Designing a minibinder for an ESAT-6-like protein from Eubacteriales

Target sequence: MADLINVTPEKLKATASSFQQAGKDVKKTTSDMLQLVRGISSSIWSGEASSIYLGKFNGLDADIAKMCKMIEEESQHLTTIAQEYQLAEEQNKQVAATLKNNVIA

Starting binder: MSDEEEKEYKKVVKKLKKYEKKDKKSIGKMIKKLDESGVDDPITKRGLQYFAKPMEAFVKMISNPENPDNEEEFEELLDELKELLNQ

Predicted starting complex, target first:
């Protein structure tokens, strides 16, 4: 929460939404890349390269899945922070309204 | 490799480079938005920065399959990613 100067709940929500959408775009594009590689390994890379690429592909596939999961988790984290900030701002409005009308309760 | 196989290989490599560029652009947007938010999340930023590296190296490796330096570079970046993800 450090460096939230000039951040509004609306800005943070927009950032969280943009982050989530970009994460979904990365997941889809990366999946399309892996599907493309999966579809060409036997016919185009016949011979010596095919088995090496399949091995590298399997390692890459697993780690990309973990990276996409990490991205999704951080998208949810940013969404949660935005919601918490909005709640705190609403509570501050309620406290301010109480101060205008009477002594702090 | 036949002429037809080489033509199809170059077409696939072109598509892969397009996808990799698209990922890099989306990752760049994510990093920019995180910076603009003021939220200090160095783990997410580091993960995003590392996401682009093994993908770029993978595309480079399959684009130039005869160069063993590309395979070695990919393996190194993949190992670094695994260490990051197991934090």
């Amino acid at each position: 929460m450090a460096d939230l100067i000039n951040v509004t709940p609306e800005k943070l929500k927009a950032t969280a939404s943009s982050f989530q959408q970009a994460g979904k775009d990365v997941k889809k594009t990366t999946s399309d890349m892996l599907q493309l590689v999966r579809g060409i390994s036997s016919s185009i890379w016949s011979g010596e390269a095919s088995s090496i690429y399949l091995g590298k592909f399997n390692g890459l596939d697993a780690d990309i899945a973990k990276m996409c999961k990490m991205i999704e988790e951080e998208s949810q984290h940013l969404t949660t922070i935005a919601q918490e900030y909005q709640l705190a701002e609403e509570q501050n409005k309620q406290v301010a309204a109480t101060l205008k009308n009477n002594v702090i309760a | 490799m036949s002429d037809e196989e080489e033509k199809e290989y170059k077409k696939v490599v072109k598509k892969l480079k397009k996808y990799e560029k698209k990922d890099k652009k989306s990752i760049g947007k994510m990093i920019k938005k995180l910076d603009e938010s003021g939220v200090d999340d160095p783990i997410t930023k580091r993960g995003l920065q590392y996401f682009a590296k093994p993908m770029e190296a993978f595309v480079k490796m399959i684009s130039n399959p005869e160069n063993p330096d590309n395979e070695e570079e990919f393996e190194e970046l993949l190992d670094e990613l695994k260490e990051l993800l197991n934090q």

All structures and binding changes described here are computational predictions, unconfirmed by measurement.

Problem. The starting binder is the working design. Its Glu8 rests against target Ile44, and its loop residue Gly38 grazes target Leu4. What does Glu8Arg/Gly38Val do?

Solution. Predicted affinity decreases, so the variant is dropped. Arg8 keeps the same partner, and Val38 reaches target Val7 and Tyr85. The loop may need glycine's flexibility, though the charge reversal could also be responsible.

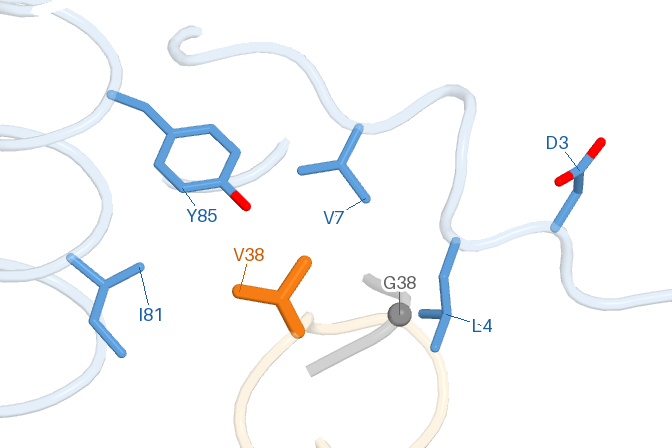
Gly38Val near target Leu4, Val7 and Tyr85, with the old side chain gray, the new one orange and target residues blue. The close-ups each come from a single predicted structure, whose polar contacts are dashed; a bond that most other predictions lack is treated as absent in the text.

Problem. Binder Val59 and Leu81 only brush target Met33 and Asp63, respectively. How does Val59Leu/Leu81Met compare?

Solution. It ties in silico and is not kept. Met81 lies against target Asp63 and Met67, but Leu59 finds no stable partner and contacts shift elsewhere, so gains and losses may cancel.

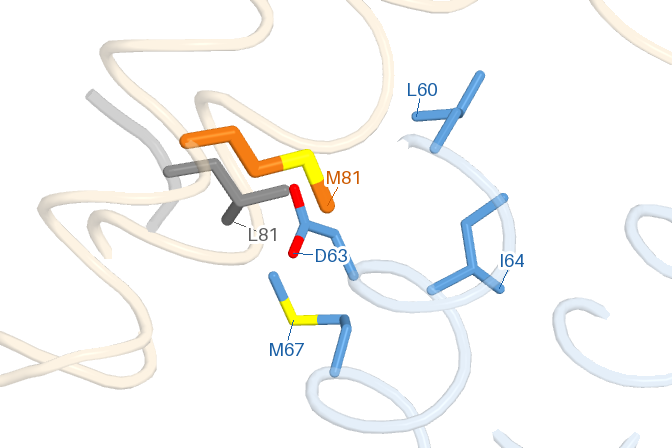
Leu81Met beside target Asp63 and Met67.

Problem. Binder Lys15 leans on target Leu36, while Val59 is marginal. What follows from Lys15Glu/Val59Ala?

Solution. The variant is inferior by the score. Glu15 hardly reaches target Leu36, and Ala59 has no lasting contact. Lysine's longer hydrocarbon stem probably covers the leucine better.

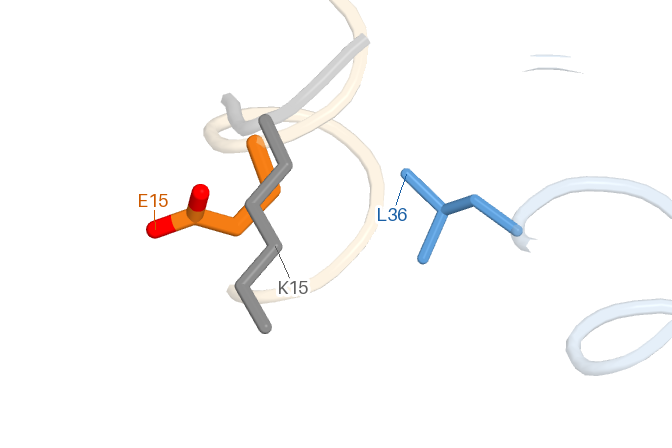
Lys15Glu beside target Leu36.

Problem. Binder Glu20 skims target Met33, Leu48 contacts target Phe19 and Ile71, and Glu71 forms a salt bridge with target Lys56. What is expected of Glu20Asn/Leu48Ala/Glu71Leu?

Solution. The result is a predicted loss. Asn20 stays peripheral, Ala48 only grazes target Met67, and Leu71 trades the salt bridge for target Ile52 and Tyr53. Losing either the hydrophobic packing or the charge pair could account for it.

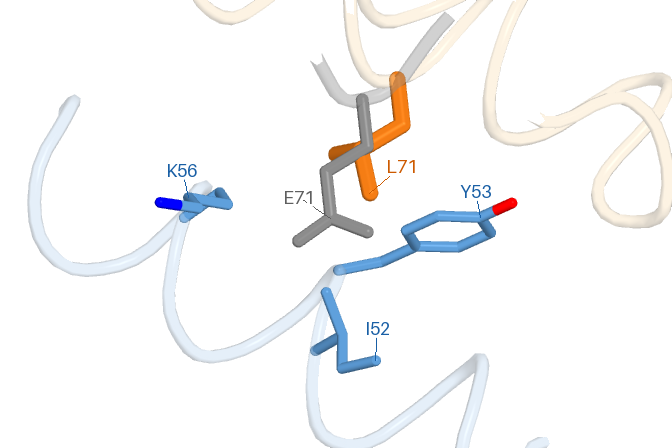
Glu71Leu near target Ile52, Tyr53 and Lys56.

Problem. In the binder's second helix, Thr44 touches target Glu74, and Gly47 scarcely meets target Met67 and Met70. How does Thr44Met/Gly47Arg fare?

Solution. Predicted affinity increases, and this becomes the working design. Met44 spans target Phe19, Met70 and Glu74, while Arg47 lies against both target methionines. The longer side chains likely cover exposed hydrophobic surface, and replacing glycine may steady the helix. Their separate contributions are unknown.

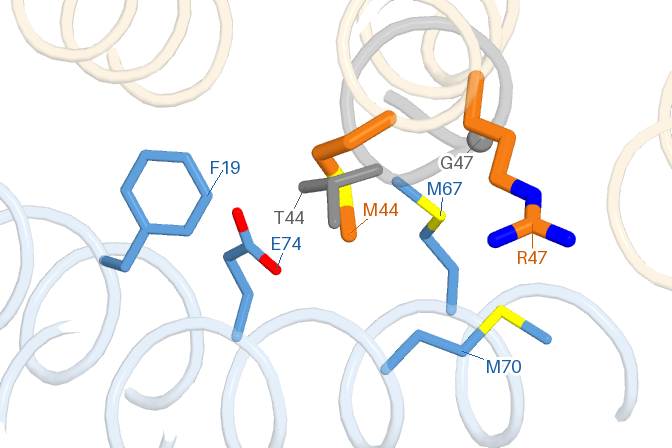
Thr44Met/Gly47Arg with target Phe19, Met67, Met70 and Glu74.

Problem. Binder Val12 sits against target Leu36 and Ile40, Pro65 brushes target Tyr53, and Phe74 contacts target Lys56 and Leu60. What happens with Val12Leu/Pro65Lys/Phe74Ala?

Solution. The variant underperforms in silico. Leu12 keeps the same partners, but neither Lys65 nor Ala74 holds a contact. Removing the aromatic ring is a plausible cause, and nearby binder Tyr9 also loses packing.

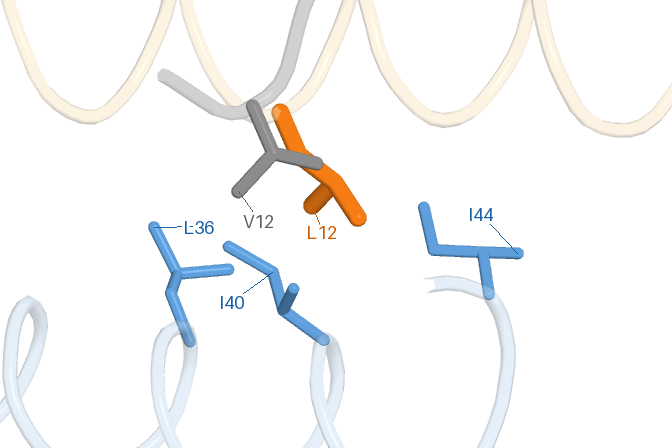
Val12Leu near target Leu36, Ile40 and Ile44.

Problem. Binder Tyr19 covers target Thr29, Asp32, Met33 and Leu36. Binder Ile62 meets target Trp45 and Tyr53, and Leu85 meets target Asp63, Lys66, Met67 and Met70. What does Tyr19Val/Ile62Trp/Leu85Asp do?

Solution. A large predicted loss follows. Trp62 adds target Val37 and Ile40, but Val19 loses target Leu36. Asp85 abandons the methionines and sits near target Asp63, so lost packing and charge repulsion are likely contributors.

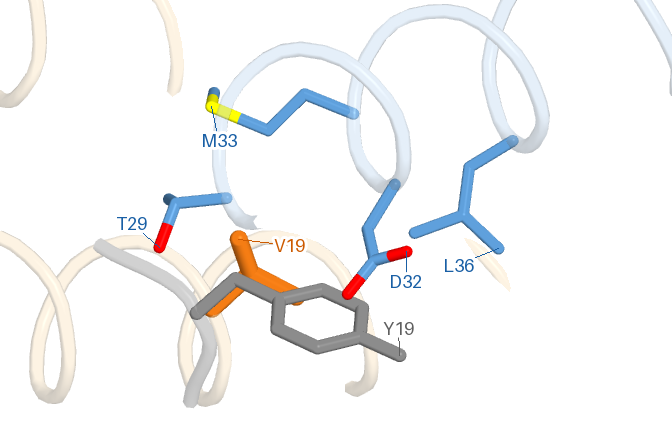
Tyr19Val with target Thr29, Asp32, Met33 and Leu36.

Problem. Binder Met30 contacts target Phe19, Ala22 and Ile71. Binder Phe58 nestles among target Val37, Lys56, Phe57 and Leu60, and Glu75 pairs with target Lys56. How does Met30Asp/Phe58Trp/Glu75Asp compare?

Solution. Predicted affinity decreases sharply. Asp75 retains the salt bridge. Asp30 hydrogen-bonds to target Ser18 but loses Ala22 and Ile71, while Trp58 bonds to the backbone of target Tyr53 and loses Leu60. The new bonds probably cannot repay lost packing and a charge placed against target Phe19.

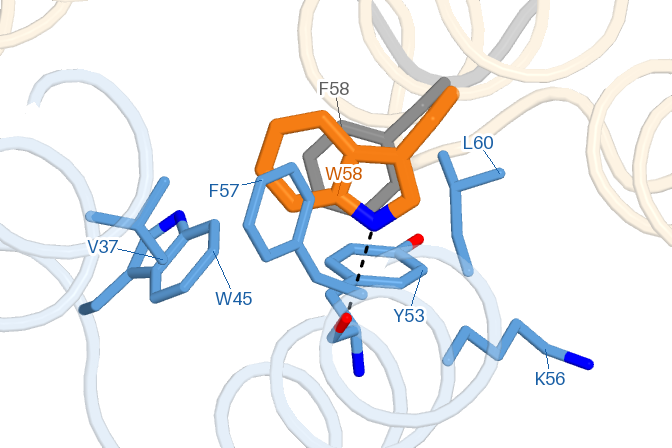
Phe58Trp among target Val37, Tyr53, Lys56, Phe57 and Leu60.

Problem. Binder Tyr19 lies along the target from Thr29 to Leu36, and Leu85 from Asp63 to Met70. What comes of Tyr19Lys/Leu85Phe?

Solution. Predicted affinity is essentially unchanged, and the working design stays. Both residues keep their predecessors' partners, and Lys19 adds a salt bridge with target Asp32. An exposed charge pair may be worth little in water.

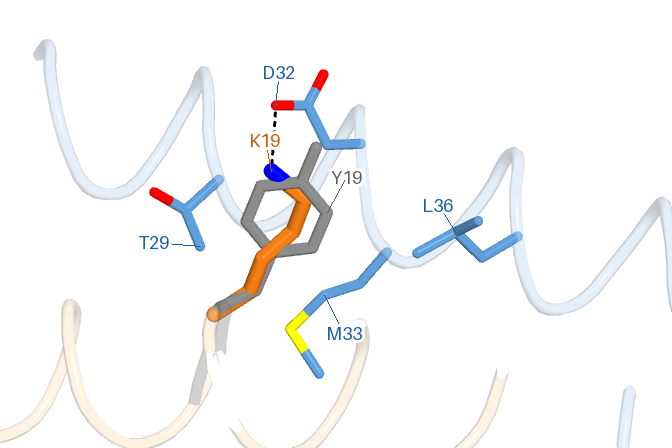
Tyr19Lys with target Thr29, Asp32, Met33 and Leu36.

Problem. In the binder's third helix, Glu75 pairs with target Lys56, Leu78 touches target Leu60, and Lys82 rests on target Asp63. What is expected of Glu75Tyr/Leu78Gln/Lys82Arg?

Solution. The variant is superior by the score and becomes the working design. Tyr75 hydrogen-bonds to target Lys56, while target Asp63 receives a hydrogen bond from Gln78 and a salt bridge from Arg82. Polar partners for this carboxylate may explain the gain, though all the mutations arrive together.

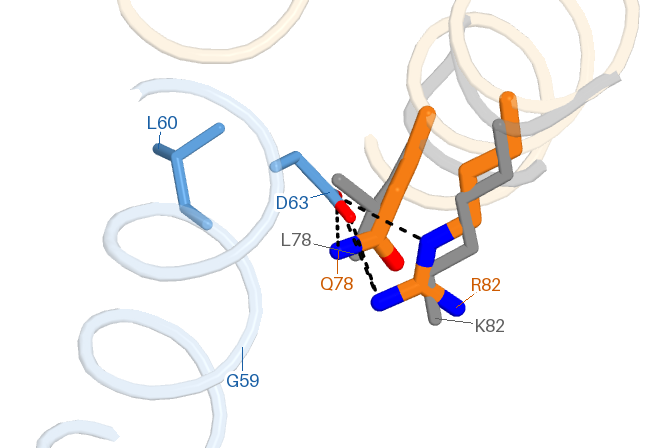
Leu78Gln/Lys82Arg near target Gly59, Leu60 and Asp63.

Problem. Binder Pro54 grazes target Leu60, next to Phe58 in its largely hydrophobic site. How does Pro54Val/Phe58Leu fare?

Solution. The two designs are level by the score, so neither mutation is adopted. Val54 stays marginal, and Leu58 holds target Phe57 and Leu60 while releasing Val37 and Lys56. A smaller hydrophobic residue may suffice, or removing a helical proline may compensate.

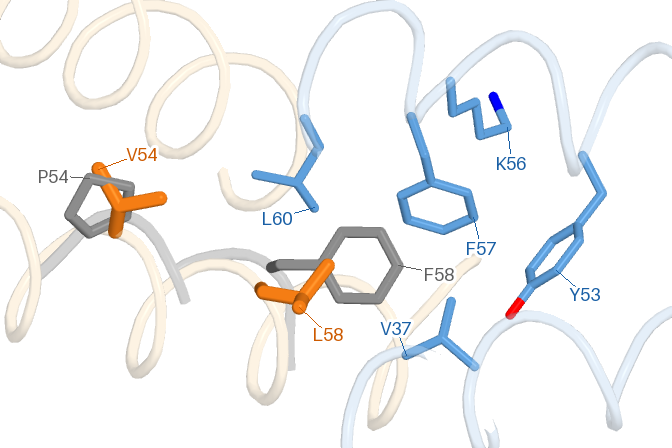
Pro54Val/Phe58Leu near target Val37, Lys56, Phe57 and Leu60.

Problem. Binder Asp23 touches target Val26 and hydrogen-bonds to target Thr29, while Ser26 skims target Ala22 and Asp25. What does Asp23Pro/Ser26Arg do?

Solution. Predicted affinity falls. Arg26 gains a salt bridge with target Asp25, but Pro23 loses the hydrogen bond. Proline lacks a backbone NH and may also disturb the first helix.

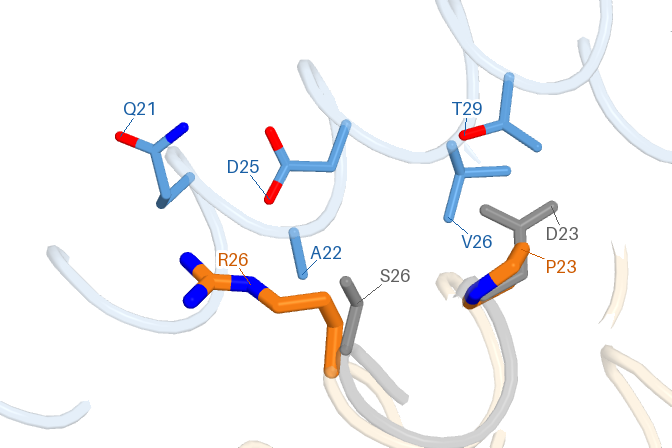
Asp23Pro/Ser26Arg with target Ala22, Asp25, Val26 and Thr29.

Problem. Binder Tyr19 has its earlier partners, while Leu85 now touches target Lys66, Met67 and Met70. How does Tyr19Lys/Leu85Phe fare in this working design?

Solution. Again there is no clear predicted change, and the pair is left out. Lys19 pairs with target Asp32 and Phe85 reaches target Asp63, but binder Asn86 loses its hydrogen bond to target Lys66. These changes may offset one another.

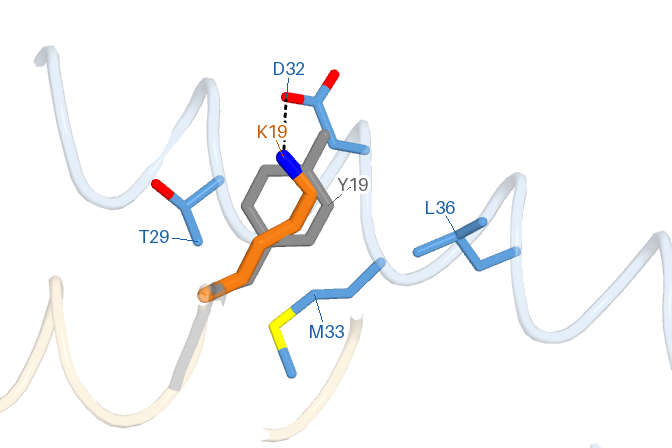
Tyr19Lys near target Thr29, Asp32, Met33 and Leu36.

Problem. Binder Tyr19 extends to target Leu36, and Glu71 forms a salt bridge with target Lys56. What follows from Tyr19Ile/Glu71Ala?

Solution. This pair underperforms in silico. Ile19 falls short of target Leu36, as valine did, and Ala71 has no stable contact. Both variants that replace Glu71 show predicted losses, which suggests its salt bridge matters, though neither isolates it.

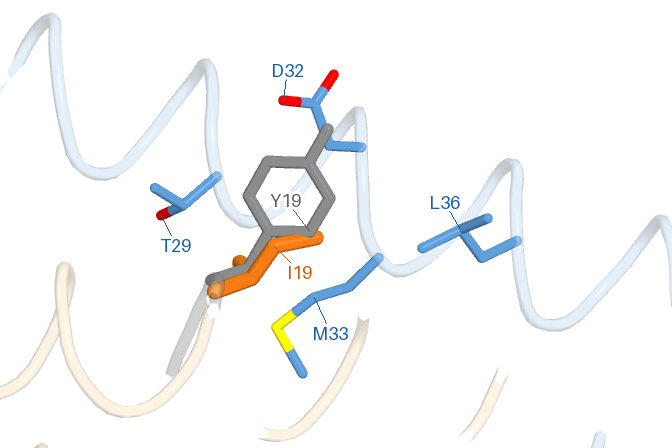
Tyr19Ile with target Thr29, Asp32, Met33 and Leu36.

Problem. Binder Gln78 hydrogen-bonds to target Asp63, with Tyr19 and Leu85 placed as before. What happens with Tyr19Lys/Gln78Leu/Leu85Phe?

Solution. A loss is predicted. Leu78 returns to target Leu60 and gives up the hydrogen bond. Lys19 keeps its salt bridge but misses target Leu36, and Phe85 shifts toward target Ile71. Since the other two mutations were neutral together, the comparison points to the loss of Gln78, probably through its bond to target Asp63.

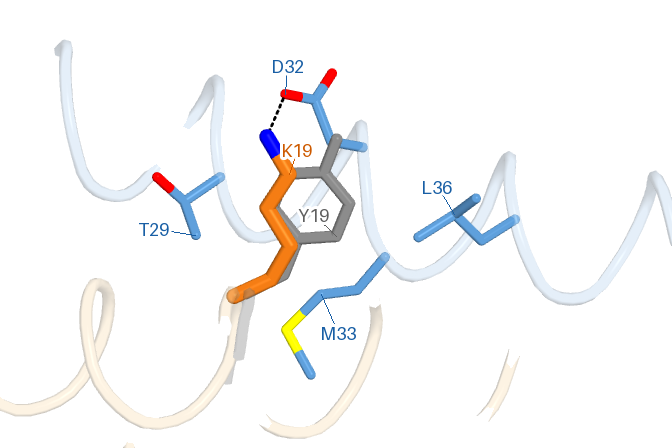
Tyr19Lys beside target Thr29, Asp32, Met33 and Leu36.

Problem. Binder Ser37 lightly touches target Asn6, Val7, Lys11 and Thr15, and Met55 fits against target Met33, Phe57 and Leu60. How does Ser37Asp/Met55Tyr compare?

Solution. It is inferior by the score. Asp37 meets target Lys11 and hydrogen-bonds to target Thr15. Tyr55 bonds to target Thr30 and exchanges Phe57 for Ile64. The contacts offer no clear explanation, though a rigid polar ring may fit less well than flexible methionine.

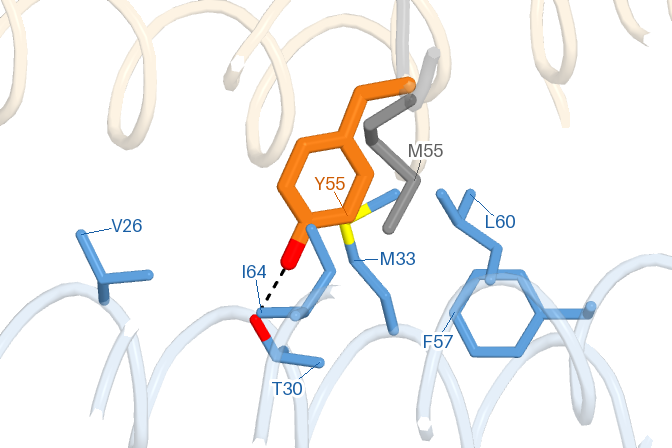
Met55Tyr among target Thr30, Met33, Phe57, Leu60 and Ile64.

Problem. Binder Lys33 contacts target Thr15 and Ser18, with a backbone hydrogen bond to the former, and Ile62 contacts target Trp45 and Tyr53. What is expected of Lys33Leu/Ile62Val?

Solution. Predicted affinity decreases. Leu33 gains target Phe19 but loses the hydrogen bond, and the shorter Val62 no longer reaches target Tyr53. Either loss could be responsible.

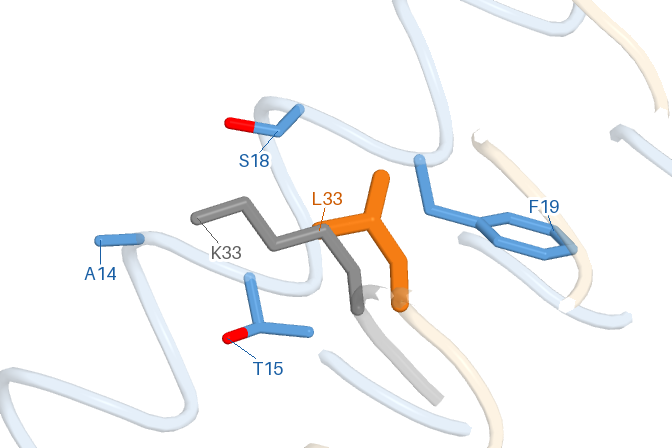
Lys33Leu beside target Thr15, Ser18 and Phe19.

Problem. Binder Phe58 contacts target Val37, Lys56, Phe57 and Leu60, and Gln78 bonds to target Asp63. What does Phe58Tyr/Gln78Trp do?

Solution. The working design outperforms this variant in silico. Trp78 still hydrogen-bonds to target Asp63 and adds packing on Leu60 and Ile64. Tyr58 bonds to the backbone of target Tyr53 but keeps only Phe57 of its old partners. As with Trp58, a polar group may draw the ring away from target Leu60, although the bulk of Trp78 could also contribute.

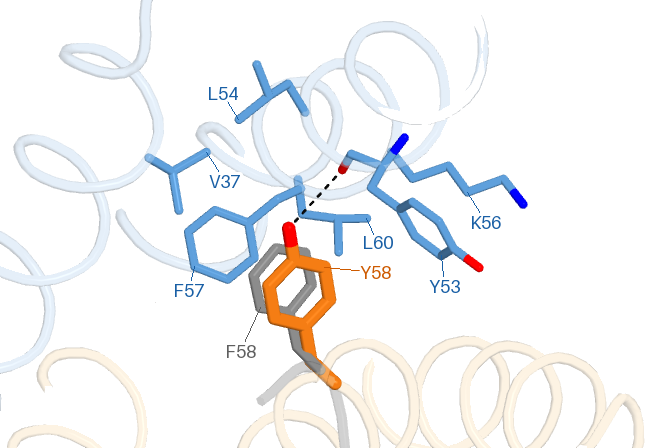
Phe58Tyr among target Val37, Tyr53, Phe57 and Leu60.

The best design overall carries Thr44Met/Gly47Arg/Glu75Tyr/Leu78Gln/Lys82Arg. It shows a large predicted gain over the starting binder, and its interface is modelled with confidence.

Final binder: MSDEEEKEYKKVVKKLKKYEKKDKKSIGKMIKKLDESGVDDPIMKRRLQYFAKPMEAFVKMISNPENPDNEEEFYELQDELRELLNQ

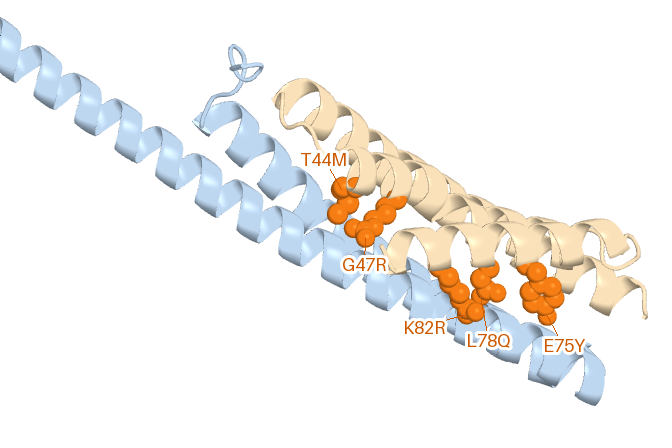
The whole final complex, with the target pale blue, the binder pale orange and side chains that differ from the start as orange spheres.

For this target, the predictions favor broad hydrophobic coverage bordered by matched polar groups. Binder Met30, Met44 and Leu48 gather around target Phe19, while Phe51, the stem of Arg47 and an uncharged residue at 85 cover target Met67. Binder Met55, Phe58 and Phe74 surround target Leu60, with leucine apparently tolerated at 58, and Ile62 meets target Trp45 and Tyr53. In the first helix, Tyr9, Val12 and Leu16 cover the stretch from target Met33 to Trp45, and position 19 seems to suit a long side chain such as tyrosine or lysine.

At the border, the predictions favor binder Glu71 and Tyr75 facing target Lys56, and Gln78 and Arg82 facing target Asp63. They argue against aspartate at binder positions 30 and 85, alanine at 48, 71 and 74, proline at 23, and rings bearing polar groups at 55 and 58, although each was tried only alongside other mutations. An added hydrogen bond or salt bridge often brings no predicted gain, especially when existing packing is lost with it.